Q: The target is a bacterial lysozyme, an enzyme that cleaves cell-wall peptidoglycan, and the binder is a nanobody.

Target sequence: MSIQNTVEQVKKHEGFRQHPYYCTAEKLTIGYGRNLDDVGISKQEAETLLLNDLTLRKAGIKRNVDTRYCNAARFAVLLNMAYNLGLEGLLAFKKTMSYIEVGEFEQAAAEMLNSRWAKQLPKRSHELSLQMKTGEWQS

Starting nanobody: QVQLQESGGGLVQAGGSLRLSCAASGSLASFERVGWYRQAPGKQREFVAISRVGFELYAGSVKGRFTISRDNAKNTVYLQMNSLEPEDTAVYYCNVRHGRQQYWGQGTQVTVSA

Predicted complex (target, then binder):
């Protein structure tokens, strides 16, 4: 029994839709005909999506910010923020990025909190600021 | 390739002032970031000040005492150092950067006596 042959047949019959649409039964649908309303996504699928999204953000950060002084915990702050805000949203923190590039992590952490983002997400931003300041994982 | 030459270092007593200059062999206007770093004996090179369009940043230990500036017409970066302390004793290096390209000067000695 070959599921791989069925995959190709289903791809042909369903076609690919990158963005959600409503099918004739008025169900939110995506991809190769996945019914989001009734099926949704699994935890394993969500983890795959998250990994793909973080991998993309990681590449963008490395292209745009000199992170040579960051340890893993400090880099993770940038990755978390880029996931939350998008890459452009992260890069708009121009003073924070410049402090990070010169290894001034206490000043970077303080500058993160001088933002609309920090006012909108006080618990998340405080935790990430402490992680930037200390270089130690906070969760 | 750009060459950088620092000058203006020397011996000064605590509380005194010095102004460092960094002459560039090419156009400073082509660099998005200019800066000053220092290295004391037995220590790693540390950030002192940088200047970018729209803002300047300083190490916490020099904030309020040091001022970075540049004169693009003279292709020169300056570091005005006031209220000098013995802990400011170091070789001071000029740095310029555009993207991933950066250049360093050879350094100028600053010695602050008690």
């Amino acid at each position: 029994m070959s599921i791989q042959n069925t995959v190709e047949q289903v791809k042909k019959h369903e076609g690919f839709r990158q963005h959600p649409y409503y099918c004739t039964a008025e169900k939110l649908t995506i991809g190769y005909g996945r019914n989001l309303d009734d099926v949704g996504i699994s935890k394993q699928e969500a983890e795959t999506l998250l990994l793909n999204d973080l991998t993309l953000r990681k590449a963008g950060i490395k292209r745009n910010v000199d992170t040579r002084y960051c340890n893993a915990a400090r880099f993770a702050v940038l990755l978390n923020m880029a996931y939350n805000l998008g890459l452009e949203g992260l890069l708009a923190f121009k003073k924070t990025m410049s402090y990070i590039e010169v290894g001034e992590f206490e000043q970077a952490a303080a500058e993160m909190l001088n933002s609309r983002w920090a006012k909108q997400l006080p618990k998340r931003s405080h935790e990430l600021s402490l992680q930037m300041k200390t270089g130690e994982w906070q969760s | 390739q750009v060459q950088l030459q620092e000058s203006g270092g020397g011996l000064v007593q605590a509380g005194g002032s010095l102004r460092l200059s960094c002459a560039a062999s090419g156009s400073l206007a082509s660099f998005e970031r200019v800066g000053w770093y220092r290295q004391a004996p037995g220590k790693q090179r540390e950030f002192v000040a940088i200047s970018r369009v729209g803002f300047e940043l300083y190490a916490g230990s020099v904030k309020g005492r040091f001022t970075i500036s540049r004169d693009n017409a003279k292709n020169t970066v300056y570091l005005q150092m006031n209220s000098l302390e013995p802990e400011d004793t170091a070789v001071y290096y000029c740095n310029v950067r555009h993207g991933r390209q950066q250049y360093w000067g050879q350094g100028t000695q600053v010695t602050v006596s008690a």

Where do they meet?

A: On a mostly helical surface of the target, with K94, K95, S98, Y99, E101, V102, E104 and Q107 beside a stretch from K62 to Y69. Numbering runs sequentially along each chain, without an antibody scheme. All structures and binding changes here come from computation, not experiment.

Q: Each round mutates the template, the best design so far. What does R33→K/R100→W do to the starting nanobody?

A: Predicted affinity is lower. In CDR1, K33 keeps the salt bridge to target E101. In CDR3, W100 rests on target D66, where arginine only grazed K62 and R63. However, binder R52 and R97 lose their bridges to E101, which may explain the drop. Neither mutation is kept.

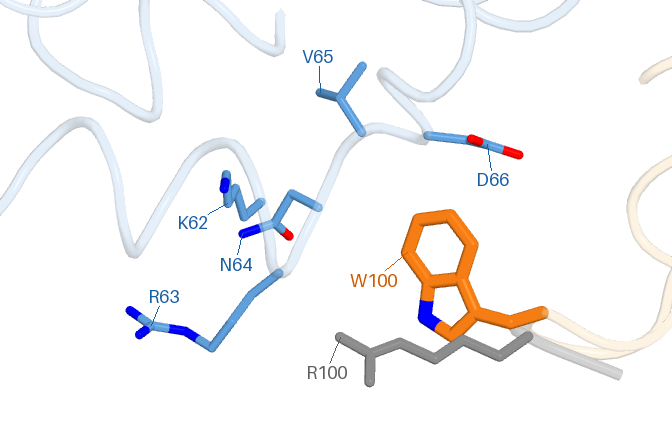
R100→W beside target residues K62 to D66, with the old side chain gray, the new one orange and the target blue. Only one of the repeated predictions is pictured each time, with dashes for its possible hydrogen bonds; only those that persist from model to model count as bonds in the text.

Q: What about F55→R/A59→G/R97→K?

A: Predicted binding is sharply reduced, and no reliable complex emerges. In the template, CDR2's F55 lies against target K94, K95 and S98, A59 skims E104 and Q107, and CDR3's R97 bridges D66 and E101. Arginine beside two lysines could be repelled, but the mutations cannot be judged separately.

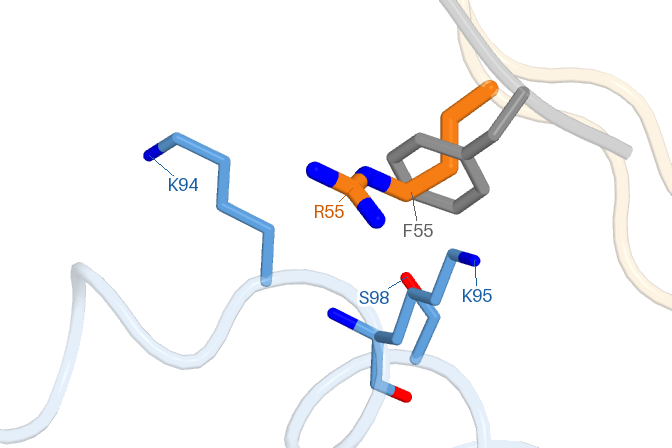
F55→R with target K94, K95 and S98.

Q: And R100→D alone?

A: Predicted affinity is essentially unchanged, so the template stands. Arginine only brushes target K62 and R63, and aspartate finds no lasting partner. The position seems to contribute little at this stage.

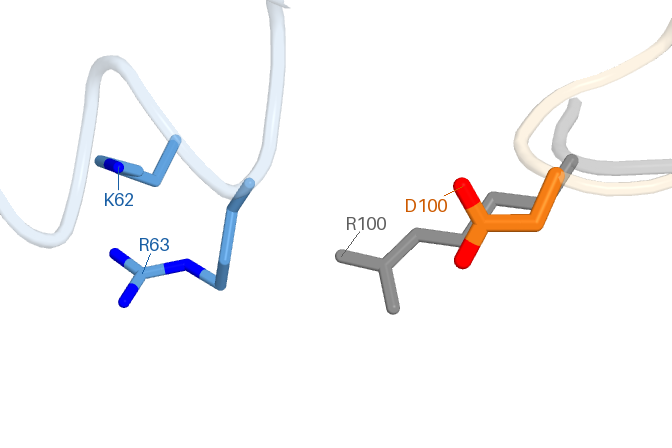
R100→D with target K62 and R63.

Q: How does E32→D/E56→S fare?

A: Predicted binding is improved, and this becomes the template. Neither position, in CDR1 and CDR2 respectively, touches the target steadily before or after, and binder R97 loses its bridge to target E101. The contacts do not explain the gain.

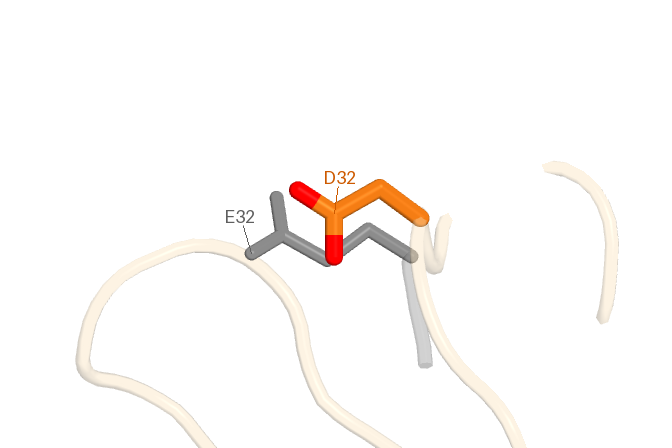
E32→D, with no target residue near enough to draw.

Q: What happens with F55→D?

A: Predicted affinity is much lower, with no dependable pose. Aspartate might seem a match for target K94 and K95, but lysines also have long hydrocarbon stems. The phenylalanine ring probably covers these in a way a small charged group cannot.

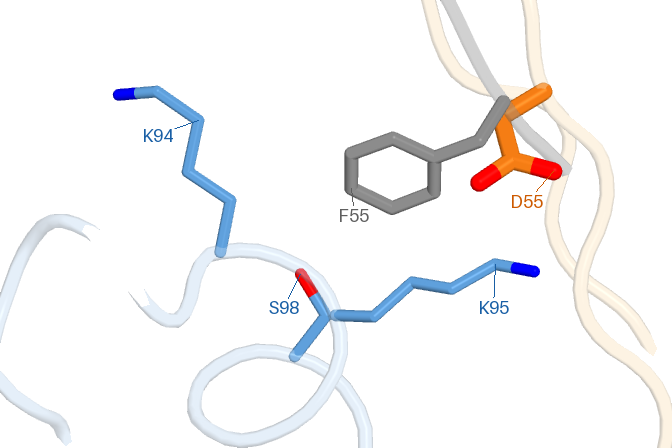
F55→D with target K94, K95 and S98.

Q: And F55→W?

A: Predicted binding is reduced. Tryptophan still lies against target K94, K95 and S98, while binder R97 regains target E101 and binder R100 hydrogen-bonds to the K62 backbone. Those contacts do not account for a loss, though the larger ring may fit less well. F55 stays.

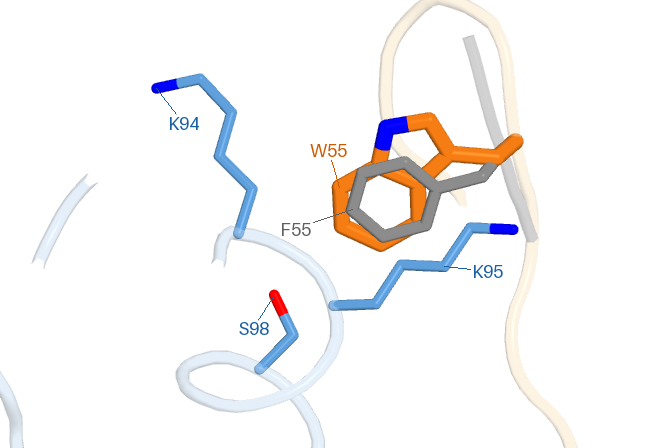
F55→W with target K94, K95 and S98.

Q: What comes of L57→W/Y58→W in CDR2?

A: Predicted affinity is far lower, and the nanobody has no well-defined placement. In the template, L57 nestles against target S98 and Y99, and Y58's backbone hydrogen-bonds to Q107. The added bulk may not fit, though either mutation could be responsible.

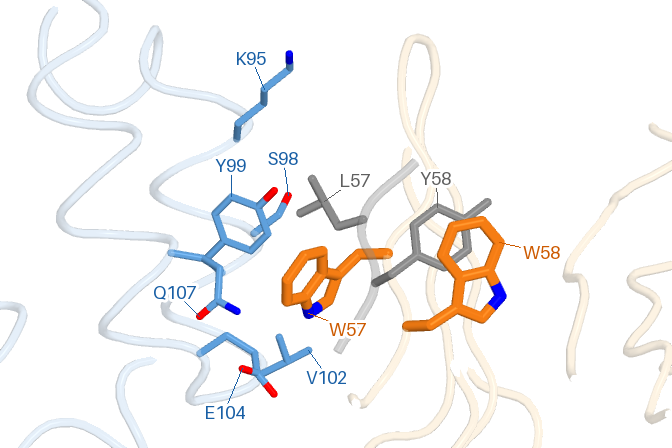
L57→W/Y58→W with target K95, S98, Y99, V102, E104 and Q107.

Q: What about L57→M?

A: Here predicted binding is greatly reduced. Methionine keeps target S98 and Y99 and reaches V102, but binder F55 loses target K94 and binder R97 loses D66. Leucine's compact, branched shape may seat the nanobody in a way that other hydrophobic side chains do not.

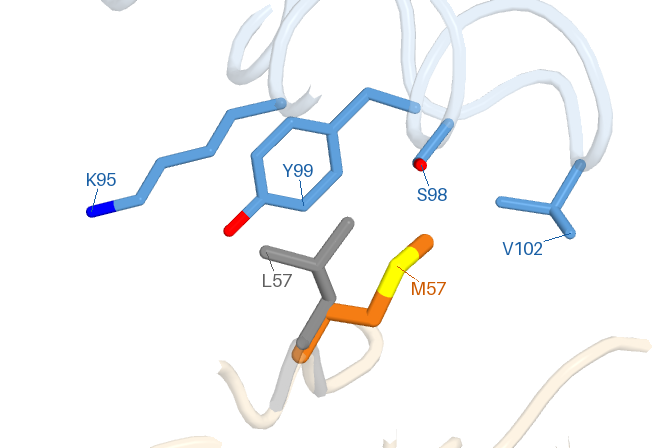
L57→M with target K95, S98, Y99 and V102.

Q: And R52→H/L57→W/R100→I?

A: The result is much lower predicted affinity and no trustworthy pose. In this template, CDR2's R52 only grazes target S98 and E101, and R100 grazes R63. Replacing L57, with its firmer hold on S98 and Y99, is a plausible cause but is not isolated.

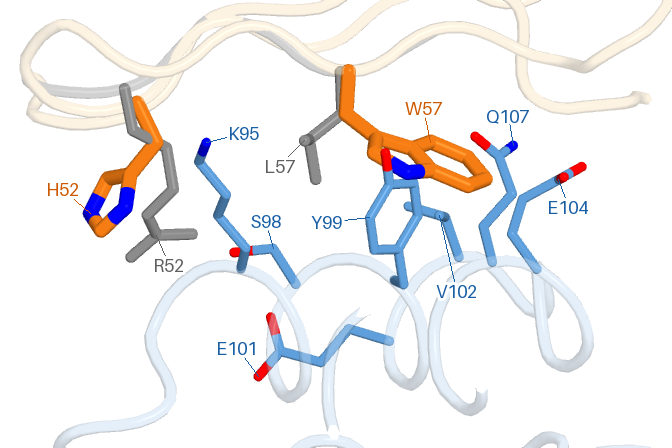
L57→W/R52→H, laid onto the template's pose, with target K95, S98, Y99, E101, V102, E104 and Q107.

Q: What does Q102→D in CDR3 do?

A: Predicted affinity is higher, and the mutation is carried forward. Glutamine had no steady partner, whereas aspartate forms a salt bridge with target R68, despite the like-charged D66 nearby. Binder R97 also regains target E101, and binder R100 hydrogen-bonds to the backbone of K62 and R63. The new charge pair may anchor the whole loop.

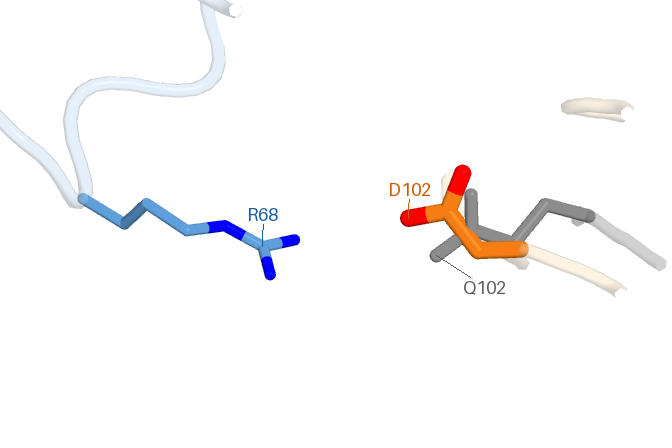
Q102→D with target R68.

Q: How about R52→K?

A: Predicted binding is about the same, so the template is retained. R52 now hydrogen-bonds to target S98 and bridges E101, and lysine keeps only the hydrogen bond. Binder R97 also loses E101, and R100 loses the target R63 backbone. Binder D102 is no longer close to target D66, which may offset these losses.

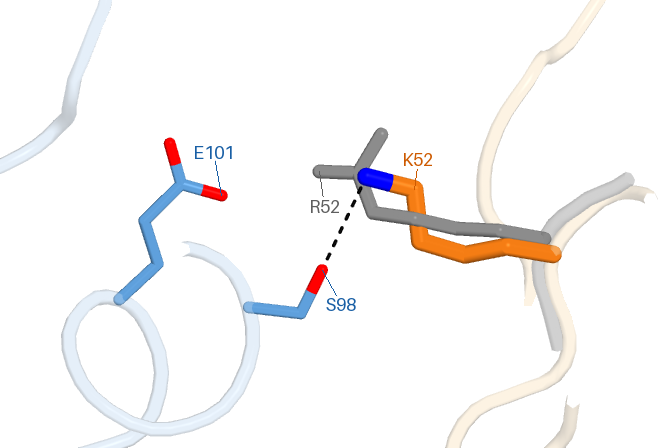
R52→K with target S98 and E101.

Q: What follows from I50→V/A59→K/D102→Q?

A: Predicted affinity is far lower. In CDR2, the shorter V50 loosens isoleucine's grip on target V102, and K59 only skims E104 and Q107, as alanine did. Binder Q102 gives up the R68 salt bridge, and the bonds from binder R97 to target E101 and from R100 to the R63 backbone go too. Lost packing and lost charge pairing probably both contribute.

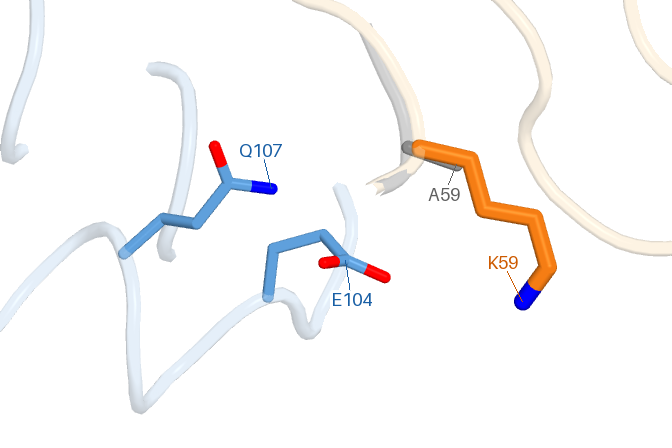
A59→K with target E104 and Q107.

Q: And R52→H/A59→N/R100→Y?

A: Predicted binding is strongly reduced, with no reliable pose to inspect. The mutations remove the arginine bonding to target S98 and E101 and the one bonding to the K62 and R63 backbone, and they enlarge the lightly touching A59. Their separate effects are unknown.

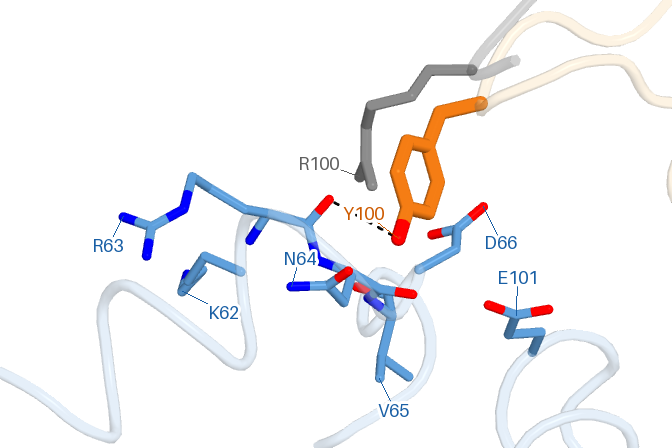
R100→Y with target K62 to D66 and E101.

Q: What about R33→Y/R52→K/Q101→I?

A: Predicted binding is improved, giving a new template. Y33 trades a salt bridge with target E101 for packing on V102, while K52 holds both S98 and E101. In CDR3, I101 brushes target R68, where glutamine had no steady contact.

Binder R97 switches from bridging E101 to bonding with its backbone, R100 adds packing on target D66 and a backbone hydrogen bond to R68, and D102 is clear of D66. Covering the nonpolar V102 could help, but no single mutation can be credited.

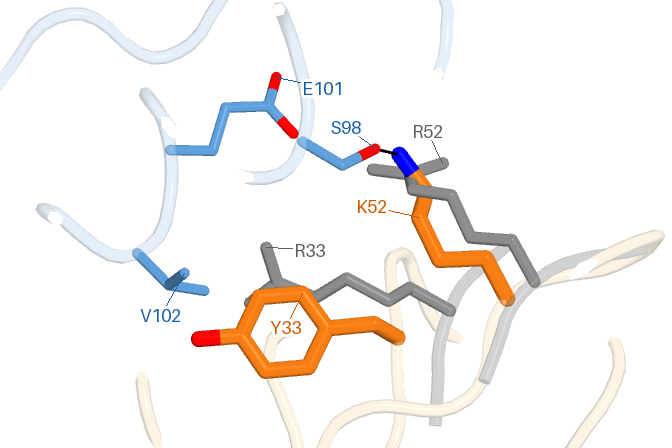
R52→K/R33→Y with target S98, E101 and V102.

Q: How does L57→F/A59→V fare?

A: Predicted affinity is much lower. Compared with leucine, F57 keeps target S98 and Y99 but exchanges K95 for V102, and V59 remains peripheral. Binder Y33 gains contact with target E101, but F55 loses K94 and framework K63 loses its hydrogen bond to Q107. The slip at F55 echoes L57→M, again suggesting that shape matters at 57.

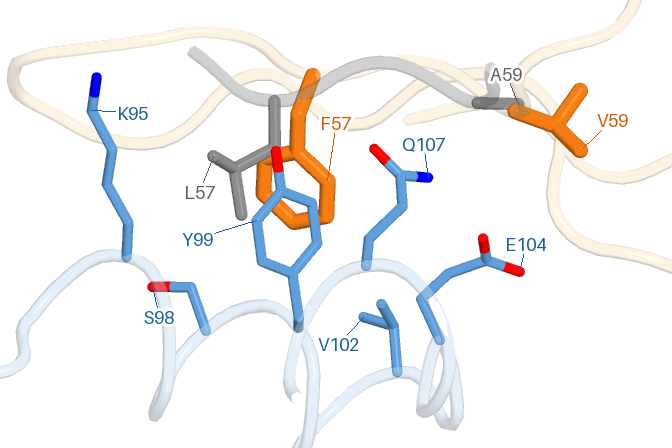
L57→F/A59→V with target K95, S98, Y99, V102, E104 and Q107.

Q: And Y58→Q/I101→Y?

A: Predicted binding is reduced. Q58 preserves the backbone hydrogen bond to target Q107, while Y101 loses isoleucine's light touch on R68. Binder K63 lets go of Q107, and R100 of the target R63 backbone, so the cost may be indirect.

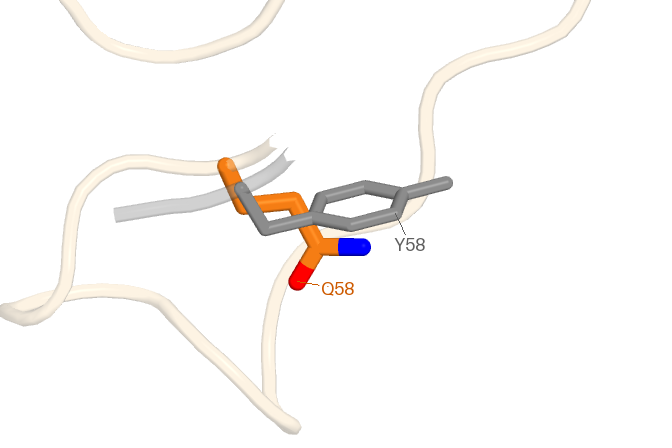
Y58→Q, with no target residue near enough to draw.

Q: What does D102→P do?

A: Predicted affinity is far lower. Proline loses the salt bridge to target R68 and makes no steady contact instead. Its rigid backbone may also distort CDR3.

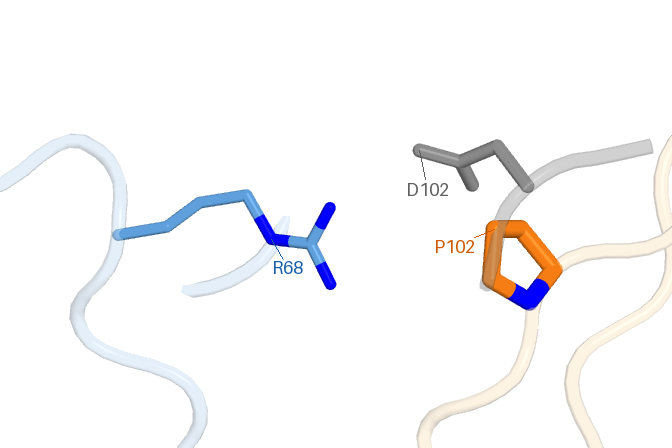
D102→P with target R68.

Q: Which design comes out best?

A: The one carrying E32→D/R33→Y/R52→K/E56→S/Q101→I/Q102→D. Its predicted affinity is much higher than the starting nanobody's, and its modelled interface is moderately confident.

Final nanobody: QVQLQESGGGLVQAGGSLRLSCAASGSLASFDYVGWYRQAPGKQREFVAISKVGFSLYAGSVKGRFTISRDNAKNTVYLQMNSLEPEDTAVYYCNVRHGRIDYWGQGTQVTVSA

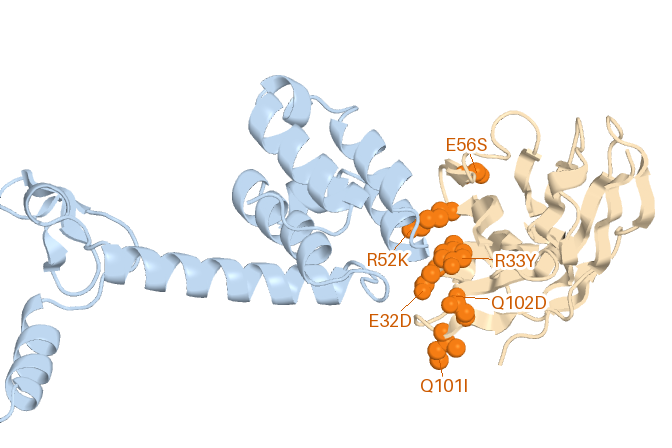
The final complex, with the target pale blue, the binder pale orange and side chains that differ from the start as orange spheres.

Q: What does this target want from a binder?

A: The predictions favor closely fitted hydrophobic side chains on the helix from K94 to V102. Binder F55 covers target K94, K95 and S98, and L57 fits against K95, S98 and Y99. Binder Y33, I50 and framework F47 gather around target V102.

Polar contacts surround that patch. An acidic residue at binder 102, pairing with target R68, has the clearest support from single mutations. Lysine or arginine at binder 52 meets target S98 and E101, R97 pairs with D66, and R100 bonds to the backbone of K62, R63 and R68. Binder K63 and the Y58 backbone hold target Q107.

The predictions disfavor charge or a larger ring at binder 55, replacing leucine at 57, and giving up the acid at 102. Every variant altering A59 also has much lower predicted affinity, though always alongside other mutations, so keeping alanine there is only a precaution.